# Nanobody recognition of a NifU family protein

On the NifU family protein of an Actinomycetes bacterium, the surface covered by this nanobody consists of two helical stretches and neighboring loops. It combines a hydrophobic patch of valine, proline, leucine and isoleucine with several aspartates and a pair of cysteines.

Target sequence: MSEQATLIEGNLTDLSTALAADGYRLSVADVSAHGLRLDIEALSDACPDCLVPPPVMETIVRAAIPDADRFTTIDITYPEAATTHG

Starting nanobody: QVQLVESGGGLVQAGGSLRLSCAASGRTSSIYFFGWFRQAPGKERDIVAAIIWTFGVTYYADSVKGRFTISRDNAKNTVYLQMNSLKPEDTAVYYCNAIARGYRDGRNYQSWGQGTQVTVSS

Predicted starting complex, target first:
Amino acid sequence: MSEQATLIEGNLTDLSTALAADGYRLSVADVSAHGLRLDIEALSDACPDCLVPPPVMETIVRAAIPDADRFTTIDITYPEAATTHG
Amino acid sequence: QVQLVESGGGLVQAGGSLRLSCAASGRTSSIYFFGWFRQAPGKERDIVAAIIWTFGVTYYADSVKGRFTISRDNAKNTVYLQMNSLKPEDTAVYYCNAIARGYRDGRNYQSWGQGTQVTVSS
């Protein structure tokens, strides 16, 4: 785990806690100089329609990370179940 | 359960303004997200603006930034969309959406209003 990834996980603690309450696990998949990749994994009790749309999620993530403007891309991978709205 | 009622839509000339309202009732204390979406004829429903007050975050689609403002009145459980400098491209049915946390019993708390028509004439 890179030092940068550990710092980002720390910045996202409140979001991770909120997602865990809905049955989702947030993790940092990759950090580069200008890119950030996050994964959202559905746990067994996940609420299928409780996730906000991806551009809203990106806005939350950018607000939580100091100097988030350095990331020209933030890619957030949603679990398959959350993206198949009924 | 949360019920949502939109109001404020109508016909307006390009360059004009409208203010949409969305009144929430029912189990409103668990709501953490309010959003405005719109659907033009032949298109999918797209997000326009949102408030996530547990994180103090607002979101605006690029097409409305600088023209639309979302705001809330917690005492009234009401969210507003102030739409200025309206363009014919803004013509759509606008829907209010709320998401409530707390699905301990497995229930889904996402709610939609019936929609309000906004028509912008050139």
């Amino acid at each position: 785990m890179s030092e940068q990834a550990t710092l980002i996980e720390g910045n996202l603690t409140d979001l991770s806690t909120a997602l865990a309450a809905d049955g989702y696990r947030l993790s940092v998949a990759d950090v580069s100089a200008h890119g950030l990749r996050l994964d959202i994994e559905a746990l067994s009790d996940a609420c299928p329609d409780c996730l906000v749309p991806p551009p809203v999620m990106e806005t939350i993530v950018r607000a939580a990370i100091p100097d988030a403007d350095r990331f020209t891309t933030i890619d957030i991978t949603y679990p398959e179940a959350a993206t198949t709205h009924g | 359960q949360v019920q949502l009622v939109e109001s404020g839509g109508g016909l307006v000339q390009a360059g004009g303004s409208l203010r949409l309202s969305c009144a929430a009732s029912g189990r409103t204390s668990s709501i953490y997200f309010f959003g405005w979406f719109r659907q033009a004829p032949g298109k999918e429903r797209d997000i326009v603006a949102a408030i996530i007050w547990t994180f103090g975050v607002t979101y605006y689609a690029d097409s409305v930034k600088g023209r639309f403002t979302i705001s809330r009145d917690n005492a009234k459980n009401t969210v507003y969309l102030q739409m200025n400098s309206l363009k014919p491209e803004d013509t759509a049915v606008y829907y209010c959406n709320a998401i409530a946390r707390g699905y301990r019993d497995g229930r889904n708390y996402q709610s939609w209003g019936q929609g309000t028509q906004v028509t912008v004439s050139s």

All structures and binding effects described here come from computation rather than measurement. Residues are numbered sequentially along each chain, not by an antibody scheme.

At the start, binder Phe33 in CDR1 lies against target Val52, Pro53 and Val56, and the binder's framework residues Phe37 and Ile47 meet the same proline. Its CDR2 residues Ile52, Phe55, Val57 and Tyr59 cover target Asp14, Leu15, Pro55, Val56, Thr59 and Ile60. Each mutant is made from, and compared with, the best design so far, called the current lead.

## p.Ile52Trp, p.Val57Tyr and p.Tyr103Leu

In the binder's CDR2, Ile52 touches target Val56 and Ile60, and Val57 touches target Thr59 and Ile60. Tyr103 in CDR3 has no steady partner. The calculation disfavors the mutant, and the starting design remains the current lead. No reliable pose emerges, but the two aromatic rings may be too bulky against the helix.

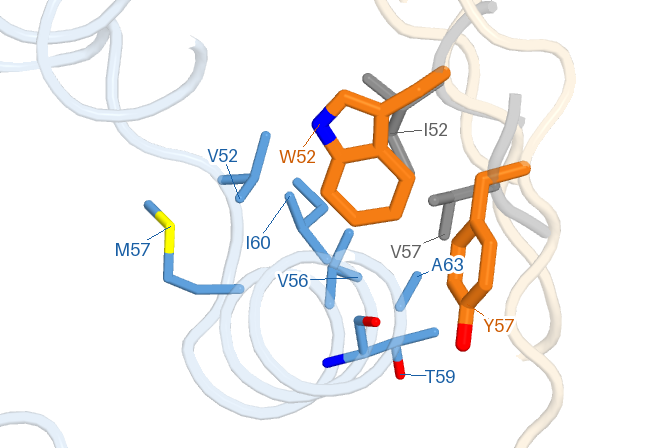
Binder p.Val57Tyr and p.Ile52Trp, with old side chains in gray and new in orange, beside target residues in blue, including Val56, Thr59 and Ile60. The close-ups each come from a single predicted structure, whose polar contacts are dashed; the discussion ignores those that don't recur across predictions.

## p.Val57Phe, p.Arg101Gln and p.Tyr103Lys

Binder Val57, on target Thr59 and Ile60, now changes with two CDR3 residues: the unengaged Tyr103, and Arg101, which grazes target Ala18, Ala21 and Asp22. A weaker binder is expected, and the mutant is dropped. Its placement is uncertain; crowding at position 57 or the loss of positive charge near the aspartate could contribute.

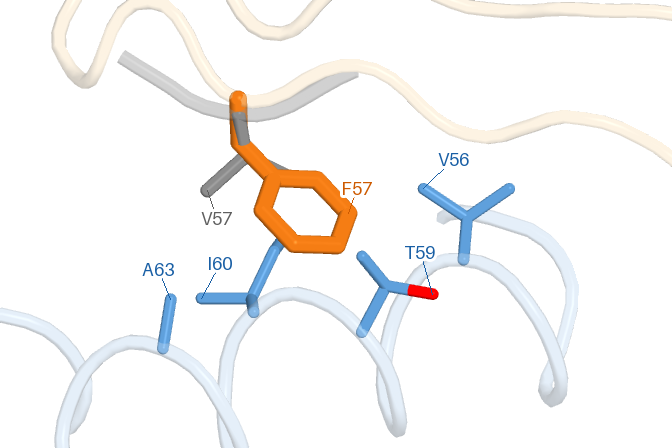
Binder p.Val57Phe with target Val56, Thr59, Ile60 and Ala63.

## p.Asn108Arg

Binder Asn108, in CDR3, makes no lasting contact with the target. With arginine, the modelled interface is about as good as before, so the current lead stays. The new residue rests on target Cys50 and hydrogen-bonds to its backbone, a gain perhaps offset by the cost of ordering a long, flexible side chain.

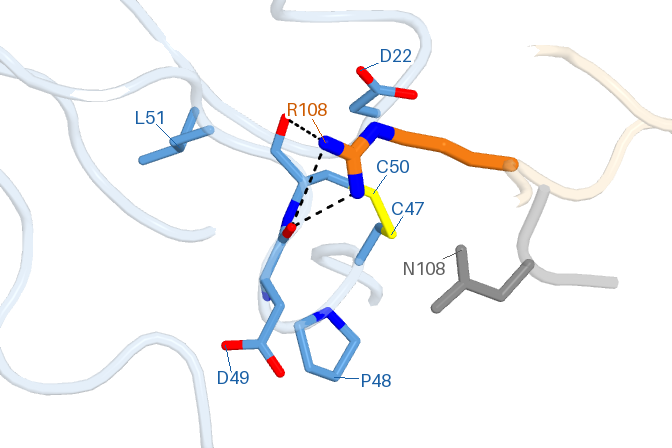
Binder p.Asn108Arg near target Asp22 and the stretch from Cys47 to Leu51.

## p.Tyr103Arg

A positive charge replaces binder Tyr103, which has no regular partner on the target. The calculation shows no clear preference, and tyrosine is kept. Arginine finds no partner either, suggesting that this position contributes little to recognition.

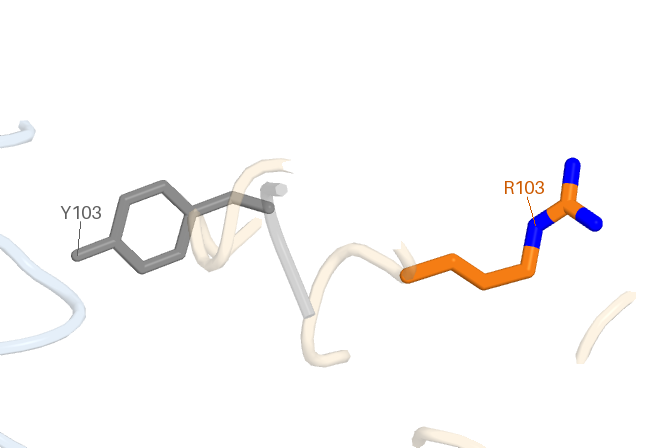
Binder p.Tyr103Arg, with no target residue near enough to draw.

## p.Tyr59Ile

Binder Tyr59 in CDR2 lies against target Pro55 and Val56. Isoleucine is disfavored by the calculation and is not retained. The mutant cannot be placed reliably. Aromatic rings often stack well on proline, and a branched aliphatic side chain may be a poor substitute for that flat face.

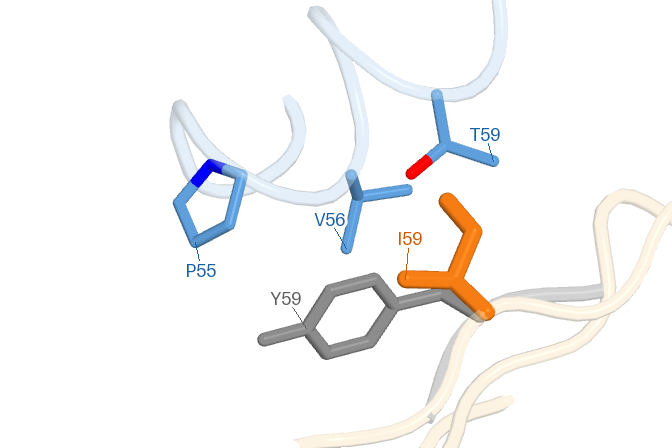
Binder p.Tyr59Ile opposite target Pro55, Val56 and Thr59.

## p.Asn108Ser

Binder Asn108, still without a steady contact, is shortened to serine. The modelled interface improves, and this mutant becomes the current lead. Ser108 sits against target Cys50 and hydrogen-bonds to target Asp22 through both its backbone and its side chain. Arginine also reaches the cysteine, without benefit, so the likelier source of the gain is the aspartate, whose carboxylate suits a hydroxyl and a backbone amide held close together.

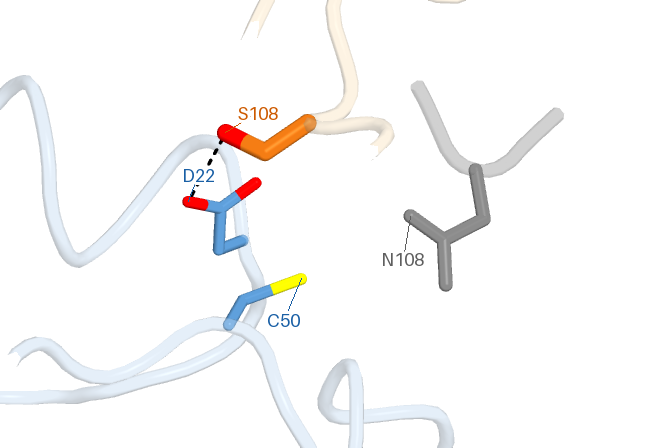
Binder p.Asn108Ser with target Asp22 and Cys50.

## p.Arg107Gly

In the current lead, CDR3 residue Arg107 forms a salt bridge with target Asp45 and a hydrogen bond to its backbone. The glycine mutant is expected to bind more weakly and is set aside. Gly107 holds no steady contact, so the lost polar anchor probably explains the decline, perhaps along with added loop flexibility.

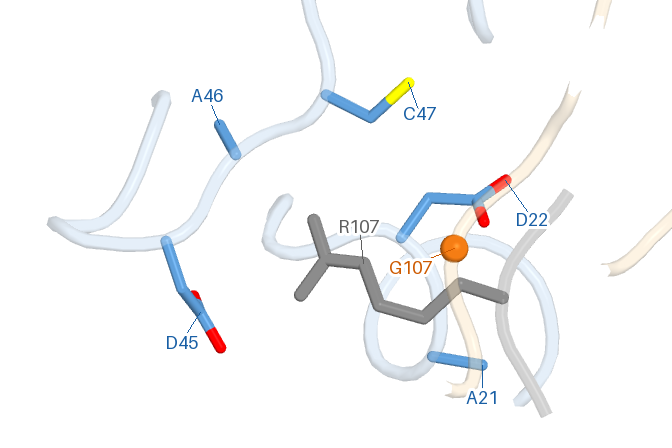
Binder p.Arg107Gly near target Asp22, Asp45, Ala46 and Cys47.

## p.Gln110Glu

Binder Gln110 in CDR3 only brushes target Asp49, His85 and Gly86. The calculation strongly disfavors glutamate, and glutamine stays. No dependable pose is available to inspect. Since the two side chains are nearly the same shape, repulsion between the new negative charge and target Asp49 is a plausible cause.

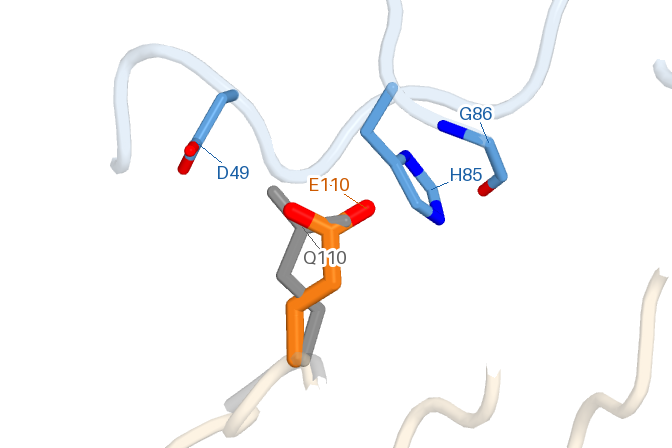
Binder p.Gln110Glu beside target Asp49, His85 and Gly86.

## p.Ile99Lys, p.Tyr103Arg and p.Arg107Gly

In the binder's CDR3, Ile99 touches target His85, Tyr103 is unengaged, and Arg107 pairs with target Asp45. Predicted binding is roughly unchanged, and the current lead stands. Lys99 hydrogen-bonds to the backbone of target Asp49 and lies on target Val52, while Gly107 merely skims target Ala21 and Asp22. Binder Gln110 also settles against Asp49. Because p.Arg107Gly alone is harmful, something appears to compensate, possibly the lysine.

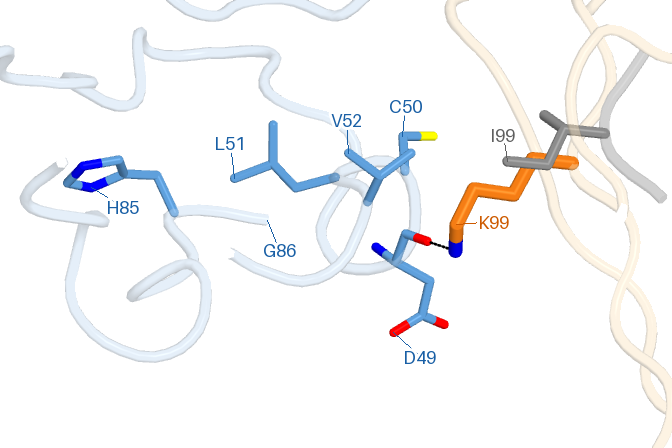
Binder p.Ile99Lys with target residues including Asp49, Val52 and His85.

## p.Val57Ile

This substitution adds one carbon to binder Val57, which sits on target Thr59 and Ile60. The modelled interface deteriorates, so valine is retained. Isoleucine keeps both neighbors and also reaches target Ala63, so the contacts alone do not explain the loss. A tight limit on size would fit this result and those of the mutants carrying tyrosine or phenylalanine here.

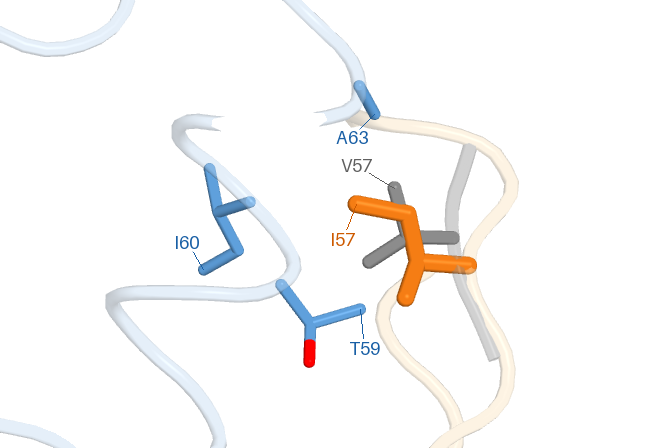
Binder p.Val57Ile against target Thr59, Ile60 and Ala63.

## p.Phe33Val, p.Arg107Leu and p.Gln110Ser

In the current lead, Phe33 rests on target Val52, Arg107 bridges to target Asp45, and Gln110 lightly touches target Asp49, His85 and Gly86. The combination is disfavored by the calculation and discarded. Val33 and Leu107 scarcely reach their predecessors' partners, while Ser110 lies against target Asp49.

Elsewhere, binder Ile99 meets target Cys50, and binder Tyr32 gains a hydrogen bond to target Asp22 as binder Ser108 loses its backbone bond there. The missing salt bridge is a likely contributor, though the effects cannot be separated.

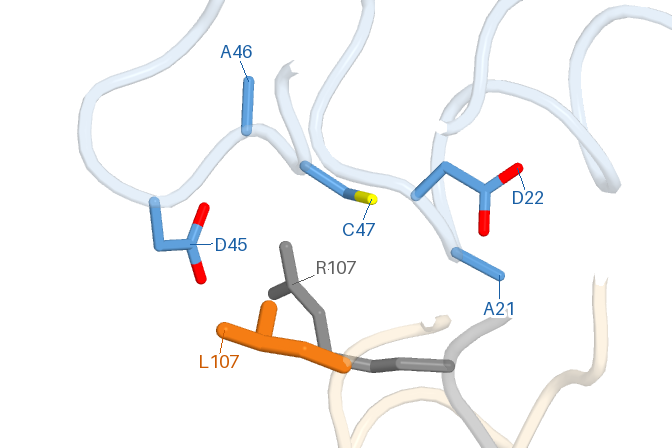
Binder p.Arg107Leu near target Asp22, Asp45 and Cys47.

## p.Phe33Gly, p.Ile52Leu and p.Ile99Lys

Binder Phe33, Ile52 and Ile99 touch target Val52, Val56 and His85, respectively. This mutant is expected to be a stronger binder and becomes the current lead, carrying all three substitutions alongside Ser108.

Gly33 has no steady contact, Leu52 only grazes target Val52 and Val56, and binder Phe55 loses touch with target Asp14. Lys99 now lies on target Val52. These contacts offer no obvious explanation. Removing the ring may let the lysine and its surroundings settle more comfortably, but no single substitution can be credited.

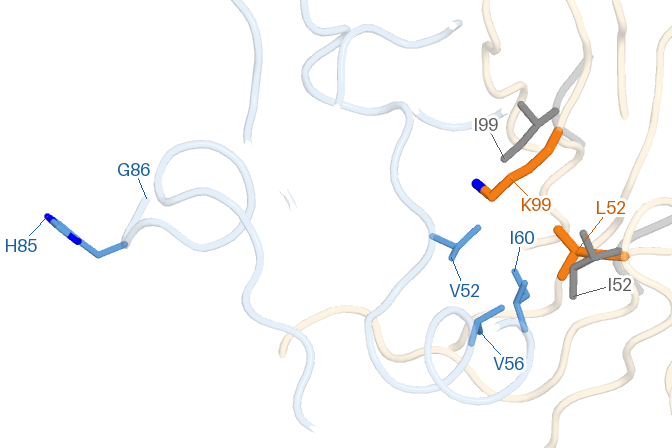
Binder p.Ile99Lys and p.Ile52Leu with target Val52, Val56, Ile60 and His85.

## p.Gly33Phe, p.Thr58Glu and p.Arg104Lys

Binder Gly33 and the CDR3 residue Arg104 lack steady partners, and Thr58 in CDR2 just reaches target Thr59. The modelled interface deteriorates sharply, leaving the current lead in place.

Phe33 covers target Val52 and Pro53, while Glu58 and Lys104 engage no more than their predecessors. Binder Leu52 takes over from Ile47 against target Val56, and binder Gln110 loses a hydrogen bond to the backbone of target Asp49. The restored ring may be shifting how the binder sits.

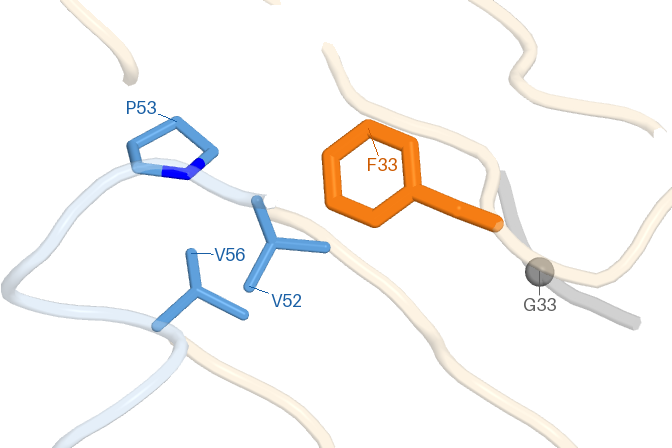
Binder p.Gly33Phe beside target Val52, Pro53 and Val56.

## p.Arg107Gly in the presence of Lys99

Binder Arg107 lies against target Asp45, keeping its salt bridge and its hydrogen bond to that residue's backbone. Glycine is again disfavored by the calculation and is not adopted. It makes only glancing contact with target Ala21 and Asp22. The arginine anchor seems to matter even with lysine at binder position 99.

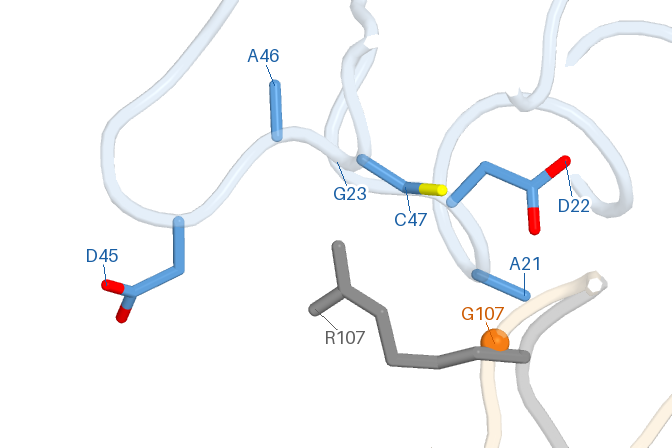
Binder p.Arg107Gly with target Ala21 to Gly23 and Asp45 to Cys47.

## p.Thr58Glu

Binder Thr58, in marginal contact with target Thr59, now changes alone. The modelled interface holds about level, and threonine remains. Glutamate is equally peripheral, which suggests that it is not the main cause of the steep decline seen when it accompanies p.Gly33Phe and p.Arg104Lys.

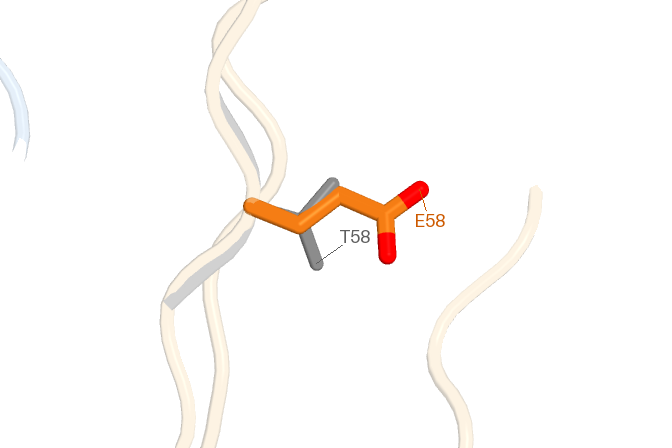
Binder p.Thr58Glu, with no target residue close enough to be shown.

## p.Gly33Phe, p.Tyr103Arg and p.Arg107Gly

Of binder Gly33, Tyr103 and Arg107, only the arginine steadily engages the target, at Asp45. A much weaker binder is expected, and none of the substitutions is kept. Phe33 returns to target Val52, while Arg103 and Gly107 have no lasting partners. Binder Lys99 gains a hydrogen bond to the backbone of target Asp49, but binder Ile47 leaves target Val56 and binder Ser108 loses its backbone bond to target Asp22.

The decline exceeds that of p.Arg107Gly alone. Both mutants that restore Phe33 fare very poorly, which casts suspicion on the ring without isolating it.

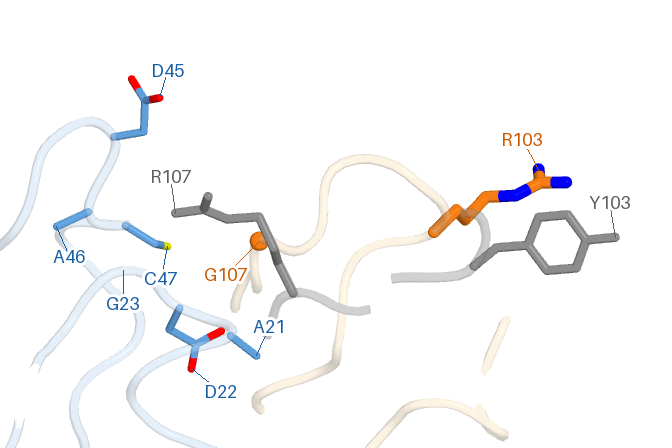
Binder p.Arg107Gly and p.Tyr103Arg with target residues including Asp22 and Asp45.

## p.Arg107Asn

A shorter, neutral amide replaces binder Arg107, the partner of target Asp45. The calculation favors the current lead over this mutant. Asn107 touches target Cys47 instead of the aspartate, suggesting that polarity is not enough and that arginine's charge and reach are what count.

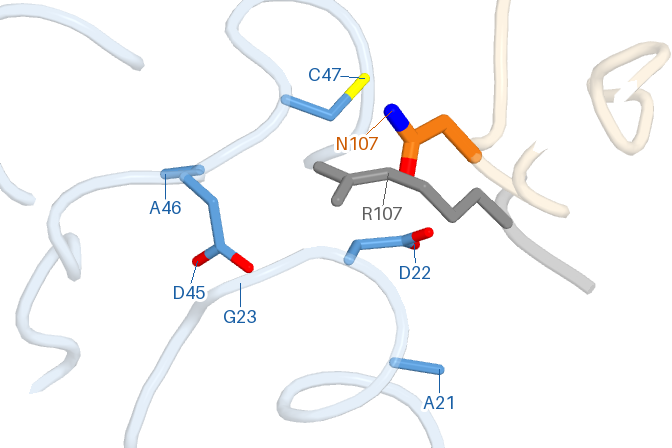
Binder p.Arg107Asn near target Asp22, Asp45 and Cys47.

## p.Gln110Lys

Binder Gln110 hydrogen-bonds to the backbone of target Asp49. With lysine, expected binding is much the same, so glutamine is kept. Lys110 preserves the bond, and binder Lys99 gains one to the backbone of target Cys50. Glutamine and lysine side chains can both donate hydrogen bonds without bringing a negative charge, which may be why they suit this site and glutamate does not.

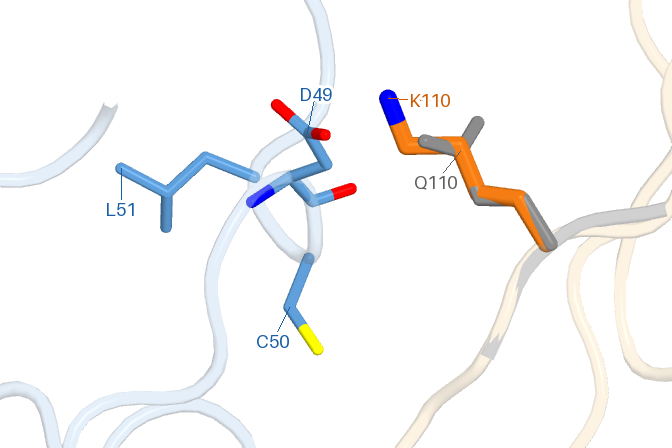
Binder p.Gln110Lys beside target Asp49, Cys50 and Leu51.

## p.Tyr59Val

Binder Tyr59 still covers target Pro55 and Val56. With valine in its place, the mutant is heavily disfavored by the calculation and is dropped. As with isoleucine, no trustworthy pose results, supporting the inference that this part of the helix needs a broad aromatic face.

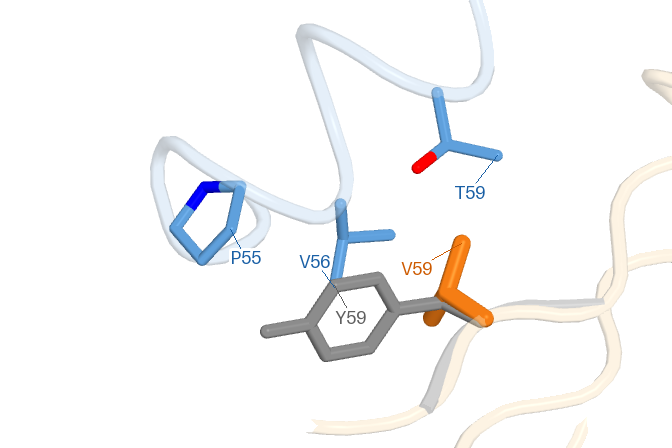
Binder p.Tyr59Val opposite target Pro55, Val56 and Thr59.

## The resulting design

The best design overall carries p.Phe33Gly, p.Ile52Leu, p.Ile99Lys and p.Asn108Ser. The calculation favors it over the starting nanobody by a wide margin, although confidence in its predicted interface is moderate.

Final nanobody: QVQLVESGGGLVQAGGSLRLSCAASGRTSSIYGFGWFRQAPGKERDIVAAILWTFGVTYYADSVKGRFTISRDNAKNTVYLQMNSLKPEDTAVYYCNAKARGYRDGRSYQSWGQGTQVTVSS

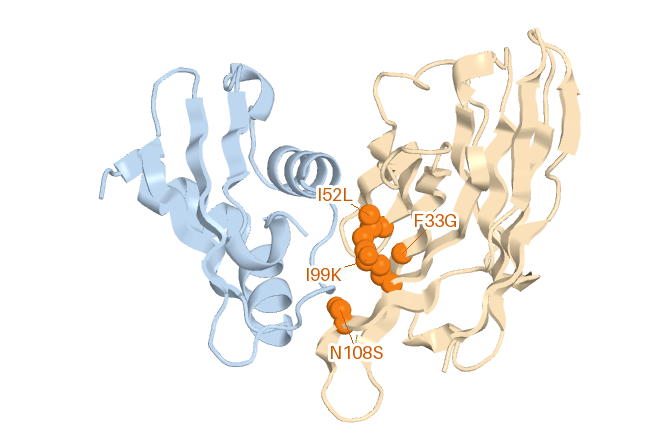
The whole final complex, with the target in pale blue, the binder in pale orange and side chains that differ from the start as orange spheres.

## What this target wants from a binder

On the hydrophobic patch, the predictions favor nonpolar side chains of closely matched size. The best-supported are the binder's aromatic Tyr59, on target Pro55 and Val56, and its compact Val57, on target Thr59 and Ile60. Binder Phe37 and Ile47 cover target Pro53, and binder Phe55 covers target Leu15 and Ile60, though these three are never varied. The binder's Gly33, Leu52 and Lys99 are favored as a set, with the lysine on target Val52.

Around the aspartates, the predictions favor well-placed hydrogen-bond donors and positive charges. Binder Arg107 anchors to target Asp45, the binder's small Ser108 and salt-bridging Arg101 share target Asp22, and glutamine or lysine at binder position 110 bonds to the backbone of target Asp49.

In the binder, the calculation disfavors a negative charge at 110, loss of arginine at 107, branched aliphatic residues at 59 and extra bulk at 57. It probably also disfavors a ring at 33 once Leu52 and Lys99 are present. The single substitutions tried at positions 58 and 103 make little predicted difference.